A lone histidine, set on a helix beside a patch of aliphatic side chains, was the only aromatic residue in this site on hemerythrin from Alphaproteobacteria. The rest of the site took in strands and loops, where charged side chains mingled with greasy ones. The binder was a 119-residue nanobody, numbered here sequentially along its chain, as is the target. Every structure and binding effect described here was inferred by computation, and none was observed in an experiment.

Target sequence: MNEQAIAPGERVVDVRIIDPGVRHTIIQQLFSHLRDGQTLQLVVDHNPRRLKLLLEAGSGGRFSWDDLESGPDVWRVRIGRGGRA

Starting nanobody: QVQLVESGGGLVQAGGSLRLSCAASGYTSSINQAGWYRQAPGKERELVAGIVYIIDTTYYADSVKGRFTISRDNAKNTVYLQMNSLKPEDTAVYYCAAARNEGPGKIYWGQGTQVTVSS

Modelled complex:
Amino acid sequence: MNEQAIAPGERVVDVRIIDPGVRHTIIQQLFSHLRDGQTLQLVVDHNPRRLKLLLEAGSGGRFSWDDLESGPDVWRVRIGRGGRA
Amino acid sequence: QVQLVESGGGLVQAGGSLRLSCAASGYTSSINQAGWYRQAPGKERELVAGIVYIIDTTYYADSVKGRFTISRDNAKNTVYLQMNSLKPEDTAVYYCAAARNEGPGKIYWGQGTQVTVSS
């Protein structure tokens, strides 16, 4: 089964079923739980540019962002800690 | 595949309580999120409550906060919604939703259970 776009140990979180009022809080909590070298995928229903800026600003440059799917109905992004900064 | 089956709906008097259950079957070990939504006739489906498993965090719509509690029993692959102090405006079909920890971002939905709150 090689059809999953998930790295070993990586989690996928679907933000579309999270209450809009707490999405950024939950995403920041998820990001803070990542260890160096770990990644997390987020699935969202709108362009996550604002989220990218928020996480980048709070990361001190130890932040990675890889666009896996870019709309128009679904955006999927891989975020990580560590790596190239 | 994941299949979700809701149960526990019914007719209840205002001020009463109901407990909804959402039993999951299939590839349930990868479920990472669950939630409850509701839809009243002529209205948009709305969030009621949800839980993100990784961080064990729950959240609620303002209209149900303090009255409803979402919980889970991982051994039974079941998510619950405890509904207390029910009001007529809580009348709706209640749907369970879940997402798996896998790439395509598919949301699984149950077929719904009717809750009717009479005054």

In the starting model, the binder's CDR2 lay against the target's helical residues I26, Q29, L30 and H33. CDR1, CDR3 and framework Y37 followed the target from R11 to I17, hydrogen bonding to its backbone. Each variant was built on the template, meaning the best design up to that point, and compared with it. All substitutions were in the binder.

The first substitution was N101H in CDR3, where the asparagine had rested against target R11 and hydrogen bonded to the backbone of V12. The variant was predicted to be a worse binder than the template. Histidine gained a hydrogen bond to R11, but reached V12 only backbone to backbone. The ring probably could not stand in for the small amide at the strand's edge.

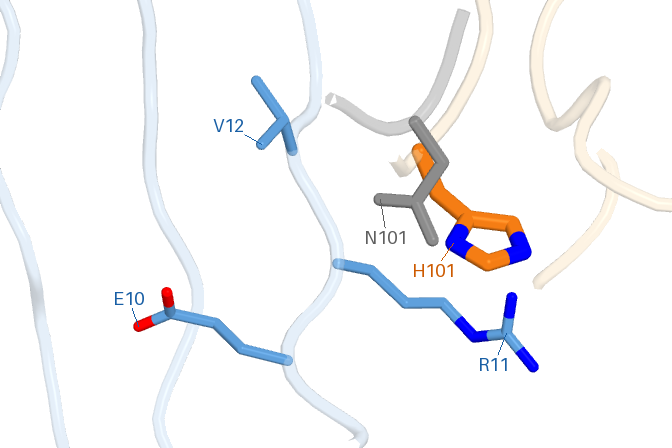
N101H beside target E10, R11 and V12, with the old side chain gray, the new one orange and target residues blue. These views use one predicted model apiece and draw its polar contacts as dashes; the text goes by what most predictions agree on, which may be fewer bonds.

N101Q lengthened that same asparagine by a methylene, keeping its amide. This variant was expected to bind less tightly than the template. Glutamine touched target V12 but lost the hydrogen bond and the contact with R11, which suggested that reach mattered as well as chemistry.

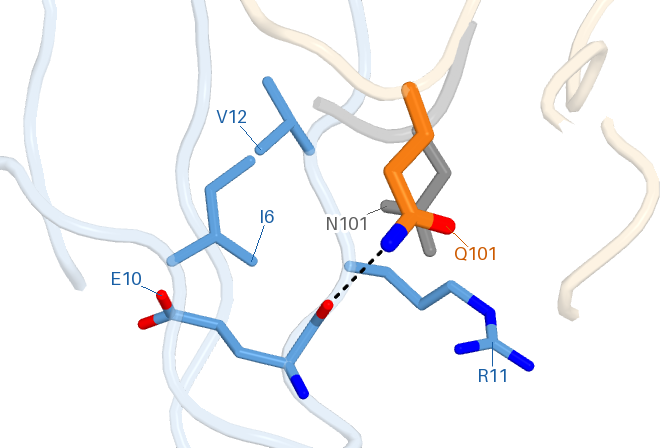
N101Q near target I6, E10, R11 and V12.

Q33I, in CDR1, replaced a glutamine that lay across target V13, D14 and I17 and hydrogen bonded to the D14 backbone. It seemed from the model to bind about as strongly as the template, and was not kept. Isoleucine settled against target I17 and I18, and binder A97 also reached I17, while binder T57 lost its hydrogen bond to Q29. Hydrophobic contact may have offset the polar losses.

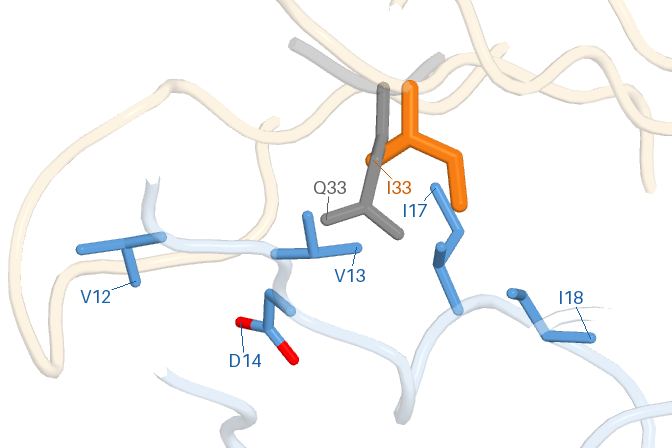
Q33I among target V13, D14, I17 and I18.

Y59R removed a CDR2 tyrosine that covered target I18, D19, V22 and I26 and hydrogen bonded to the I17 backbone. After this substitution, the predicted hold on the target was far looser. The complex could not be modelled reliably, so there were no new contacts to read. A flexible, charged chain was presumably a poor replacement for a ring on this largely greasy patch, even with D19 nearby.

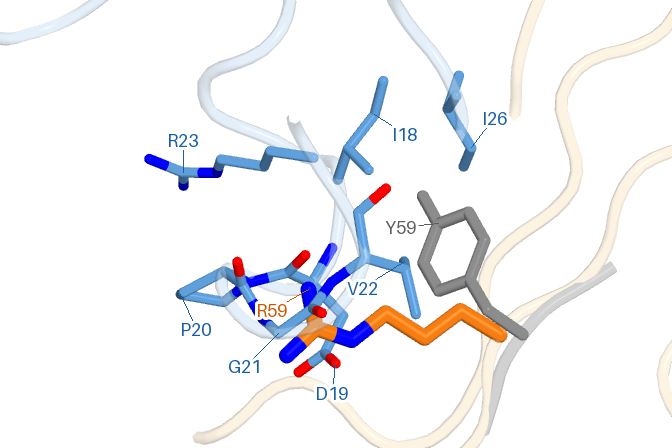
Y59R overlaid on the template's pose, near target I18, D19, V22 and I26.

T57F/N101L put hydrophobic side chains at two polar positions. In CDR2, T57 had touched target I26 and hydrogen bonded to Q29, while N101 had engaged R11 and the V12 backbone. The prediction was that this binder would bind far less tightly. No dependable binding mode emerged. Neither new side chain could form the old hydrogen bonds, but the loss could not be assigned to either alone.

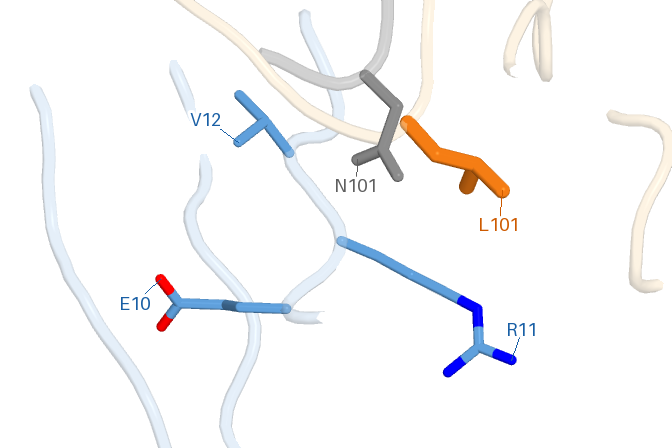
The N101L substitution with target E10, R11 and V12.

V52L enlarged a CDR2 valine that sat against target I26. The variant was computed to be a worse binder than the template. Leucine left I26 for V13 and L30. Its partners were still hydrophobic, so the difficulty was more likely one of shape, with the longer side chain fitting less well.

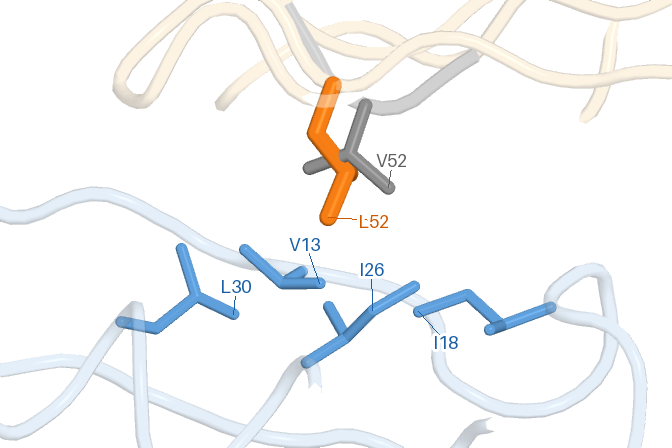
V52L among target V13, I18, I26 and L30.

T57R put a long, charged side chain where threonine had met target I26 and Q29. This variant was expected to bind more tightly, and it became the template. Arginine preserved the I26 contact and the hydrogen bond to Q29, while binder E102 newly touched target I6. An aliphatic stem with a polar tip plausibly suited these neighbours, though such similar contacts did not fully explain the gain.

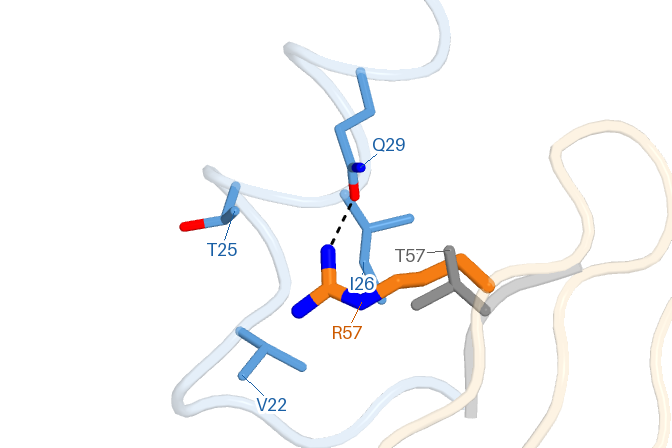
T57R alongside target V22, T25, I26 and Q29.

G103T added a side chain to a CDR3 glycine that only grazed target I6 and R76. The variant appeared in the model to bind more strongly, and was carried forward with T57R. Threonine itself made no lasting contact. However, binder N101 gained a hydrogen bond to the E10 backbone, and P104 came against I6 and V12 as E102 left I6. Replacing a flexible glycine may have settled the loop into a more useful shape.

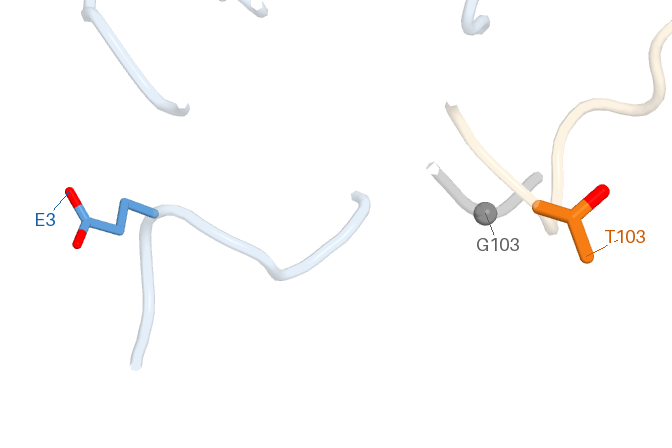
G103T near target E3.

N101T shortened the asparagine, which now bonded to the backbone of target E10 and V12 and still touched R11. Afterwards, the binder was predicted to hold on about as tightly as the template, which stayed in place. Threonine kept the V12 hydrogen bond and contacted I6, R11 and V12, and binder I54 reached target H33. A small polar side chain apparently served here even without the E10 bond.

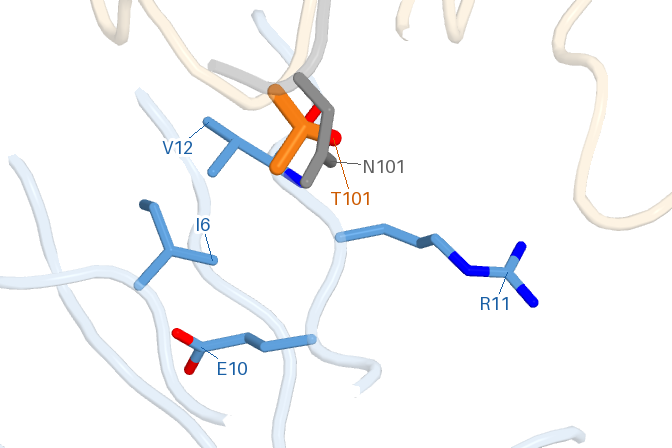
N101T beside target I6, E10, R11 and V12.

A34V/N101Q paired a change at a CDR1 alanine, which had no regular target contact, with glutamine in place of the strand-binding asparagine. The expectation was that this binder would bind as tightly as the template, and it was not adopted. V34 stayed clear of the target, while Q101 touched R11 and V12 and this time kept the V12 hydrogen bond. Binder L47 reached I18 and P104 reached Q41, but Y37 lost its bond to I17. Glutamine's better showing could have reflected either A34V or the altered template.

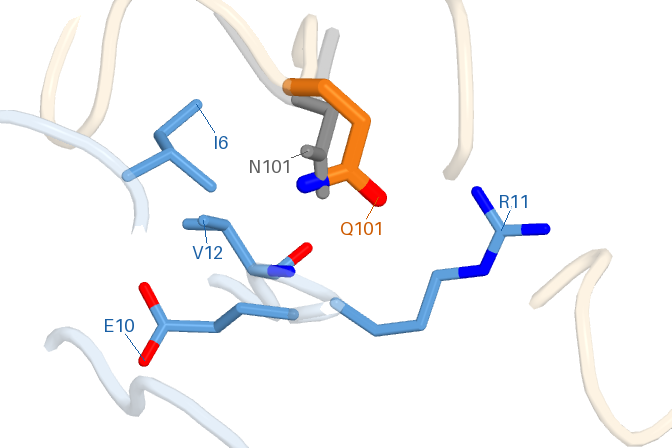
The N101Q substitution with target I6, E10, R11 and V12.

P104L replaced the CDR3 proline lying against target I6, V12 and R76. The variant was modelled as being as good a binder as the template, without displacing it. Leucine found no stable partner, but binder T103 moved onto I6. The proline's contacts thus looked dispensable, perhaps because its neighbour could compensate.

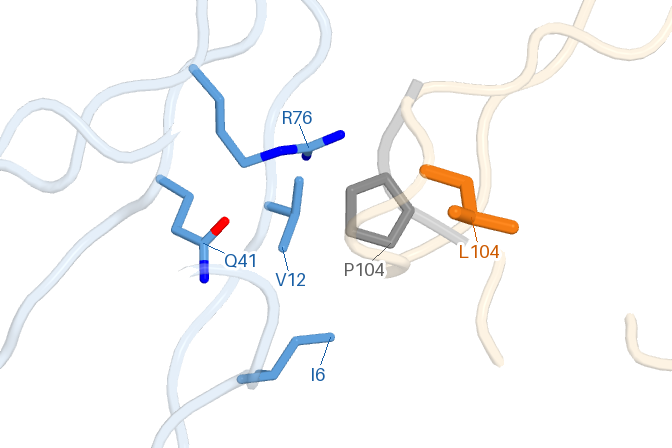
P104L near target I6, V12, Q41 and R76.

P104K exchanged the same proline, with the same contacts, for a positive charge. This variant was also expected to bind as well as the template, and proline was retained. Lysine likewise failed to engage the target, and T103 again took up I6. Side chains that made no contact here seemed free to differ in chemistry.

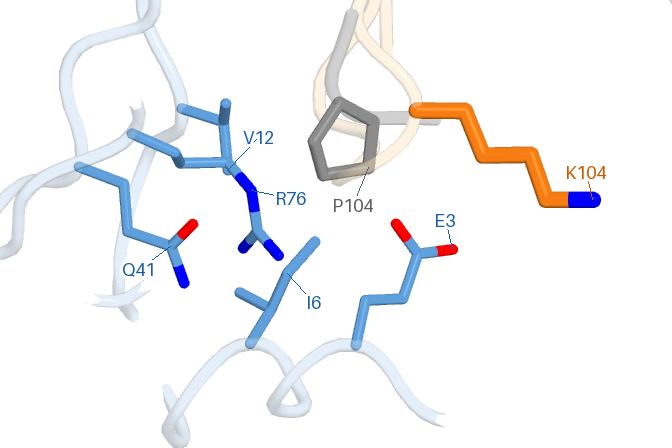
P104K near target E3, I6, V12 and R76.

R57L/P104F replaced both the arginine engaging target I26 and Q29 and the proline touching I6, V12 and R76. According to the model, the variant bound far less strongly than the template. Leucine kept its neighbours but could not hydrogen bond to Q29, while phenylalanine kept the proline's partners and added M1. CDR2 also shifted: V52 traded I18 for L30, I55 lost Q29 and Y59 lost D19. The tolerance of position 104 cast some suspicion on R57L, but neither substitution was tested alone.

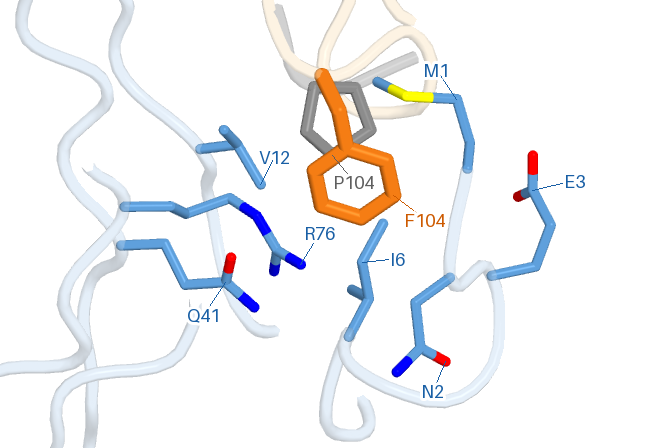
The P104F substitution with target M1, I6, V12 and R76.

A99K/G105A changed two CDR3 residues. A99 had only brushed target D14 and I17, and the G105 backbone had hydrogen bonded to R16. After these substitutions, the predicted hold was tighter, and the pair joined the template. Lysine lay along D14 and I17 and formed a salt bridge with D14, despite the like charge of R16 nearby. A105 only skimmed the target and lost the R16 bond. Binder T103 gained I6, while P104 left I6 and V12, and I107 left I17. Fuller engagement of D14 was a plausible source of the gain, but the two effects were not separated.

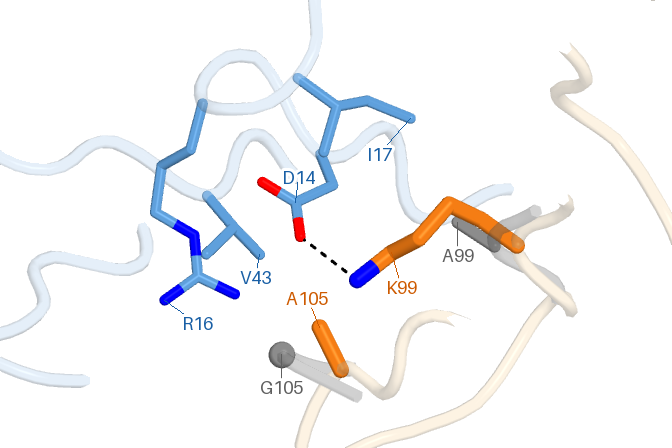
A99K/G105A beside target D14, R16, I17 and V43.

I55T made a CDR2 isoleucine smaller and more polar where it nestled against target Q29, L30 and H33. The prediction was that this binder would bind far less tightly. It took up a different pose, in which threonine merely grazed R76. The isoleucine's hydrophobic contact with the helix had probably helped fix the whole nanobody's orientation.

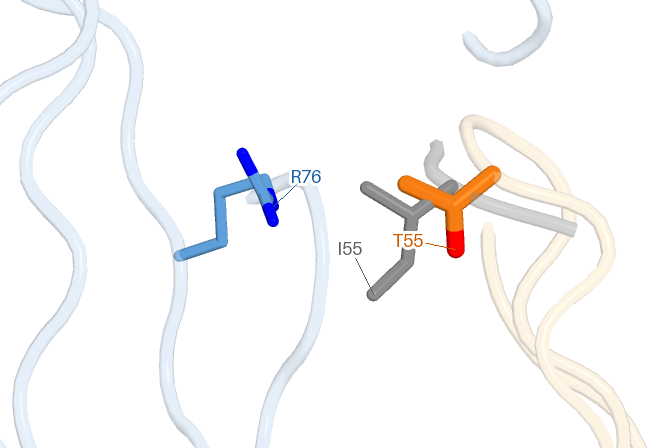
I55T near target R76, with the earlier binder overlaid on the variant's pose.

V52F/Y59F enlarged the valine, by now against target I18, and removed the hydroxyl from the tyrosine covering I18, D19, V22 and I26. The variant was predicted to be a far worse binder than the template. F52 spread over V13, V15, I18 and I26, while F59 touched only I17 and I18. Binder Q33 and Y37 lost their links to I17, and L47 moved from D19 to I17. Bulk at 52 may have pushed its neighbours out of place, consistent with V52L, although the missing hydroxyl could also have contributed.

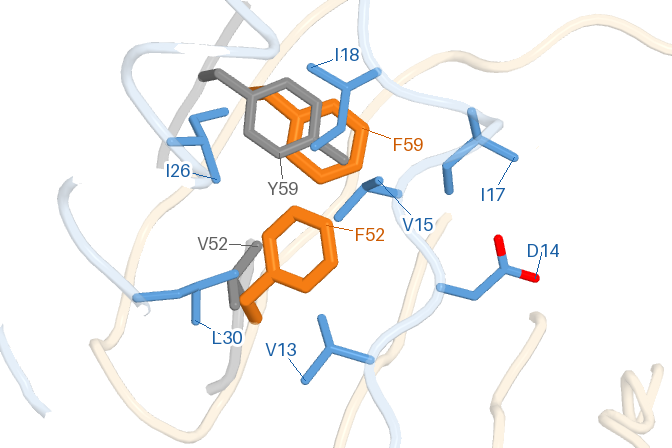
V52F/Y59F among target V13, V15, I17, I18 and I26.

N101Q was then made alone on the current template, whose asparagine still touched target R11 and bonded to the E10 and V12 backbone. This variant was expected to bind far less tightly. Glutamine kept only the R11 contact. Across its appearances it had matched the template only when the V12 hydrogen bond survived, suggesting that the longer side chain made that bond unreliably.

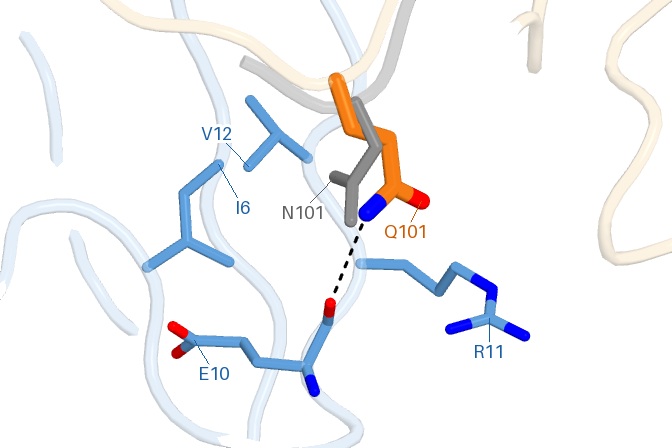
N101Q beside target I6, E10, R11 and V12.

K99Q removed the charge from the lysine that lay along target I17 and paired with D14, close to R16. The variant seemed in the model to bind about as strongly as the template, so lysine stayed. Glutamine touched V13 and D14 and hydrogen bonded to the backbone of V12 and D14. Binder N32 gained a bond to R11 and A105 reached D14, while Q33 lost contact with V13 and D14. The salt bridge was apparently replaceable by backbone hydrogen bonds, perhaps helped by relief from the repulsion with R16.

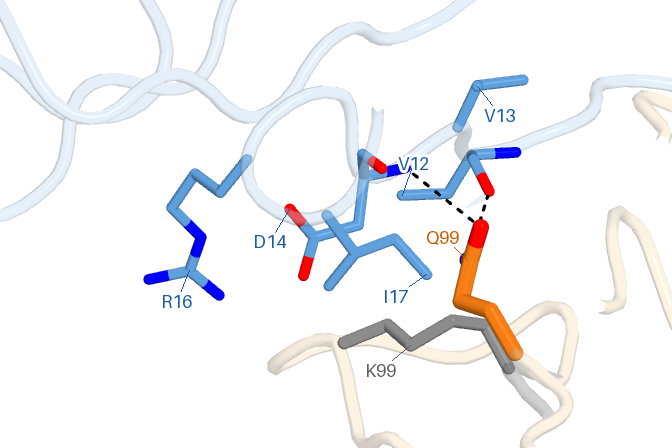
K99Q alongside target V12, V13, D14, R16 and I17.

N101D put a negative charge on the asparagine beside target E10, R11 and V12, with little change in size. The predicted hold was about as tight as the template's, and the substitution was not kept. Aspartate retained the V12 hydrogen bond and formed a salt bridge with R11, which may have balanced the lost bond to E10.

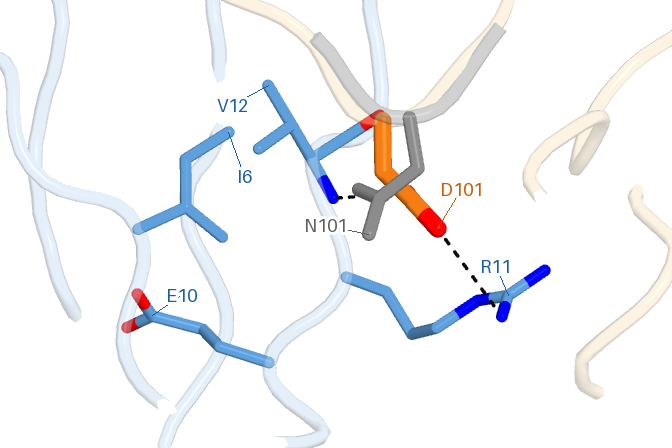
N101D with target I6, E10, R11 and V12.

The best design overall carried T57R/A99K/G103T/G105A. It was predicted to bind far better than the starting nanobody, with a confidently modelled interface.

Final sequence: QVQLVESGGGLVQAGGSLRLSCAASGYTSSINQAGWYRQAPGKERELVAGIVYIIDRTYYADSVKGRFTISRDNAKNTVYLQMNSLKPEDTAVYYCAAKRNETPAKIYWGQGTQVTVSS

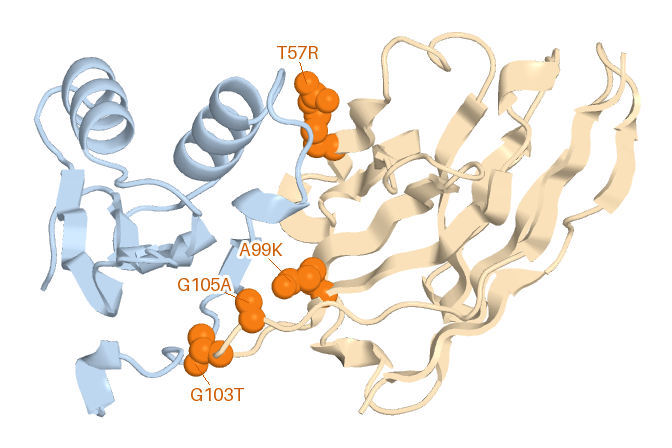
The final complex, with the target pale blue, the binder pale orange and side chains that differ from the start shown as orange spheres.

For this target, the predictions favored a closely fitted CDR2 on the hydrophobic patch. That meant isoleucine at binder position 55 against target Q29, L30 and H33, tyrosine at 59 across I18, D19, V22 and I26, and a compact valine at 52. Arginine was preferred at 57, where it both touched I26 and hydrogen bonded to Q29.

Along the target's strand, they favored a short polar side chain at binder position 101 that could bond to the V12 backbone: asparagine, or equally threonine or aspartate in the templates tested. Lysine or glutamine at 99, in the presence of A105, suited target D14. Threonine was preferred to glycine at 103, probably for loop shape, while 33 and 104 allowed some variation. The changes to avoid, by these predictions, were extra bulk at 52, a small polar residue at 55, loss of the tyrosine at 59 and larger side chains at 101. Purely hydrophobic residues at 57 were also suspect, though they were tried only alongside other substitutions.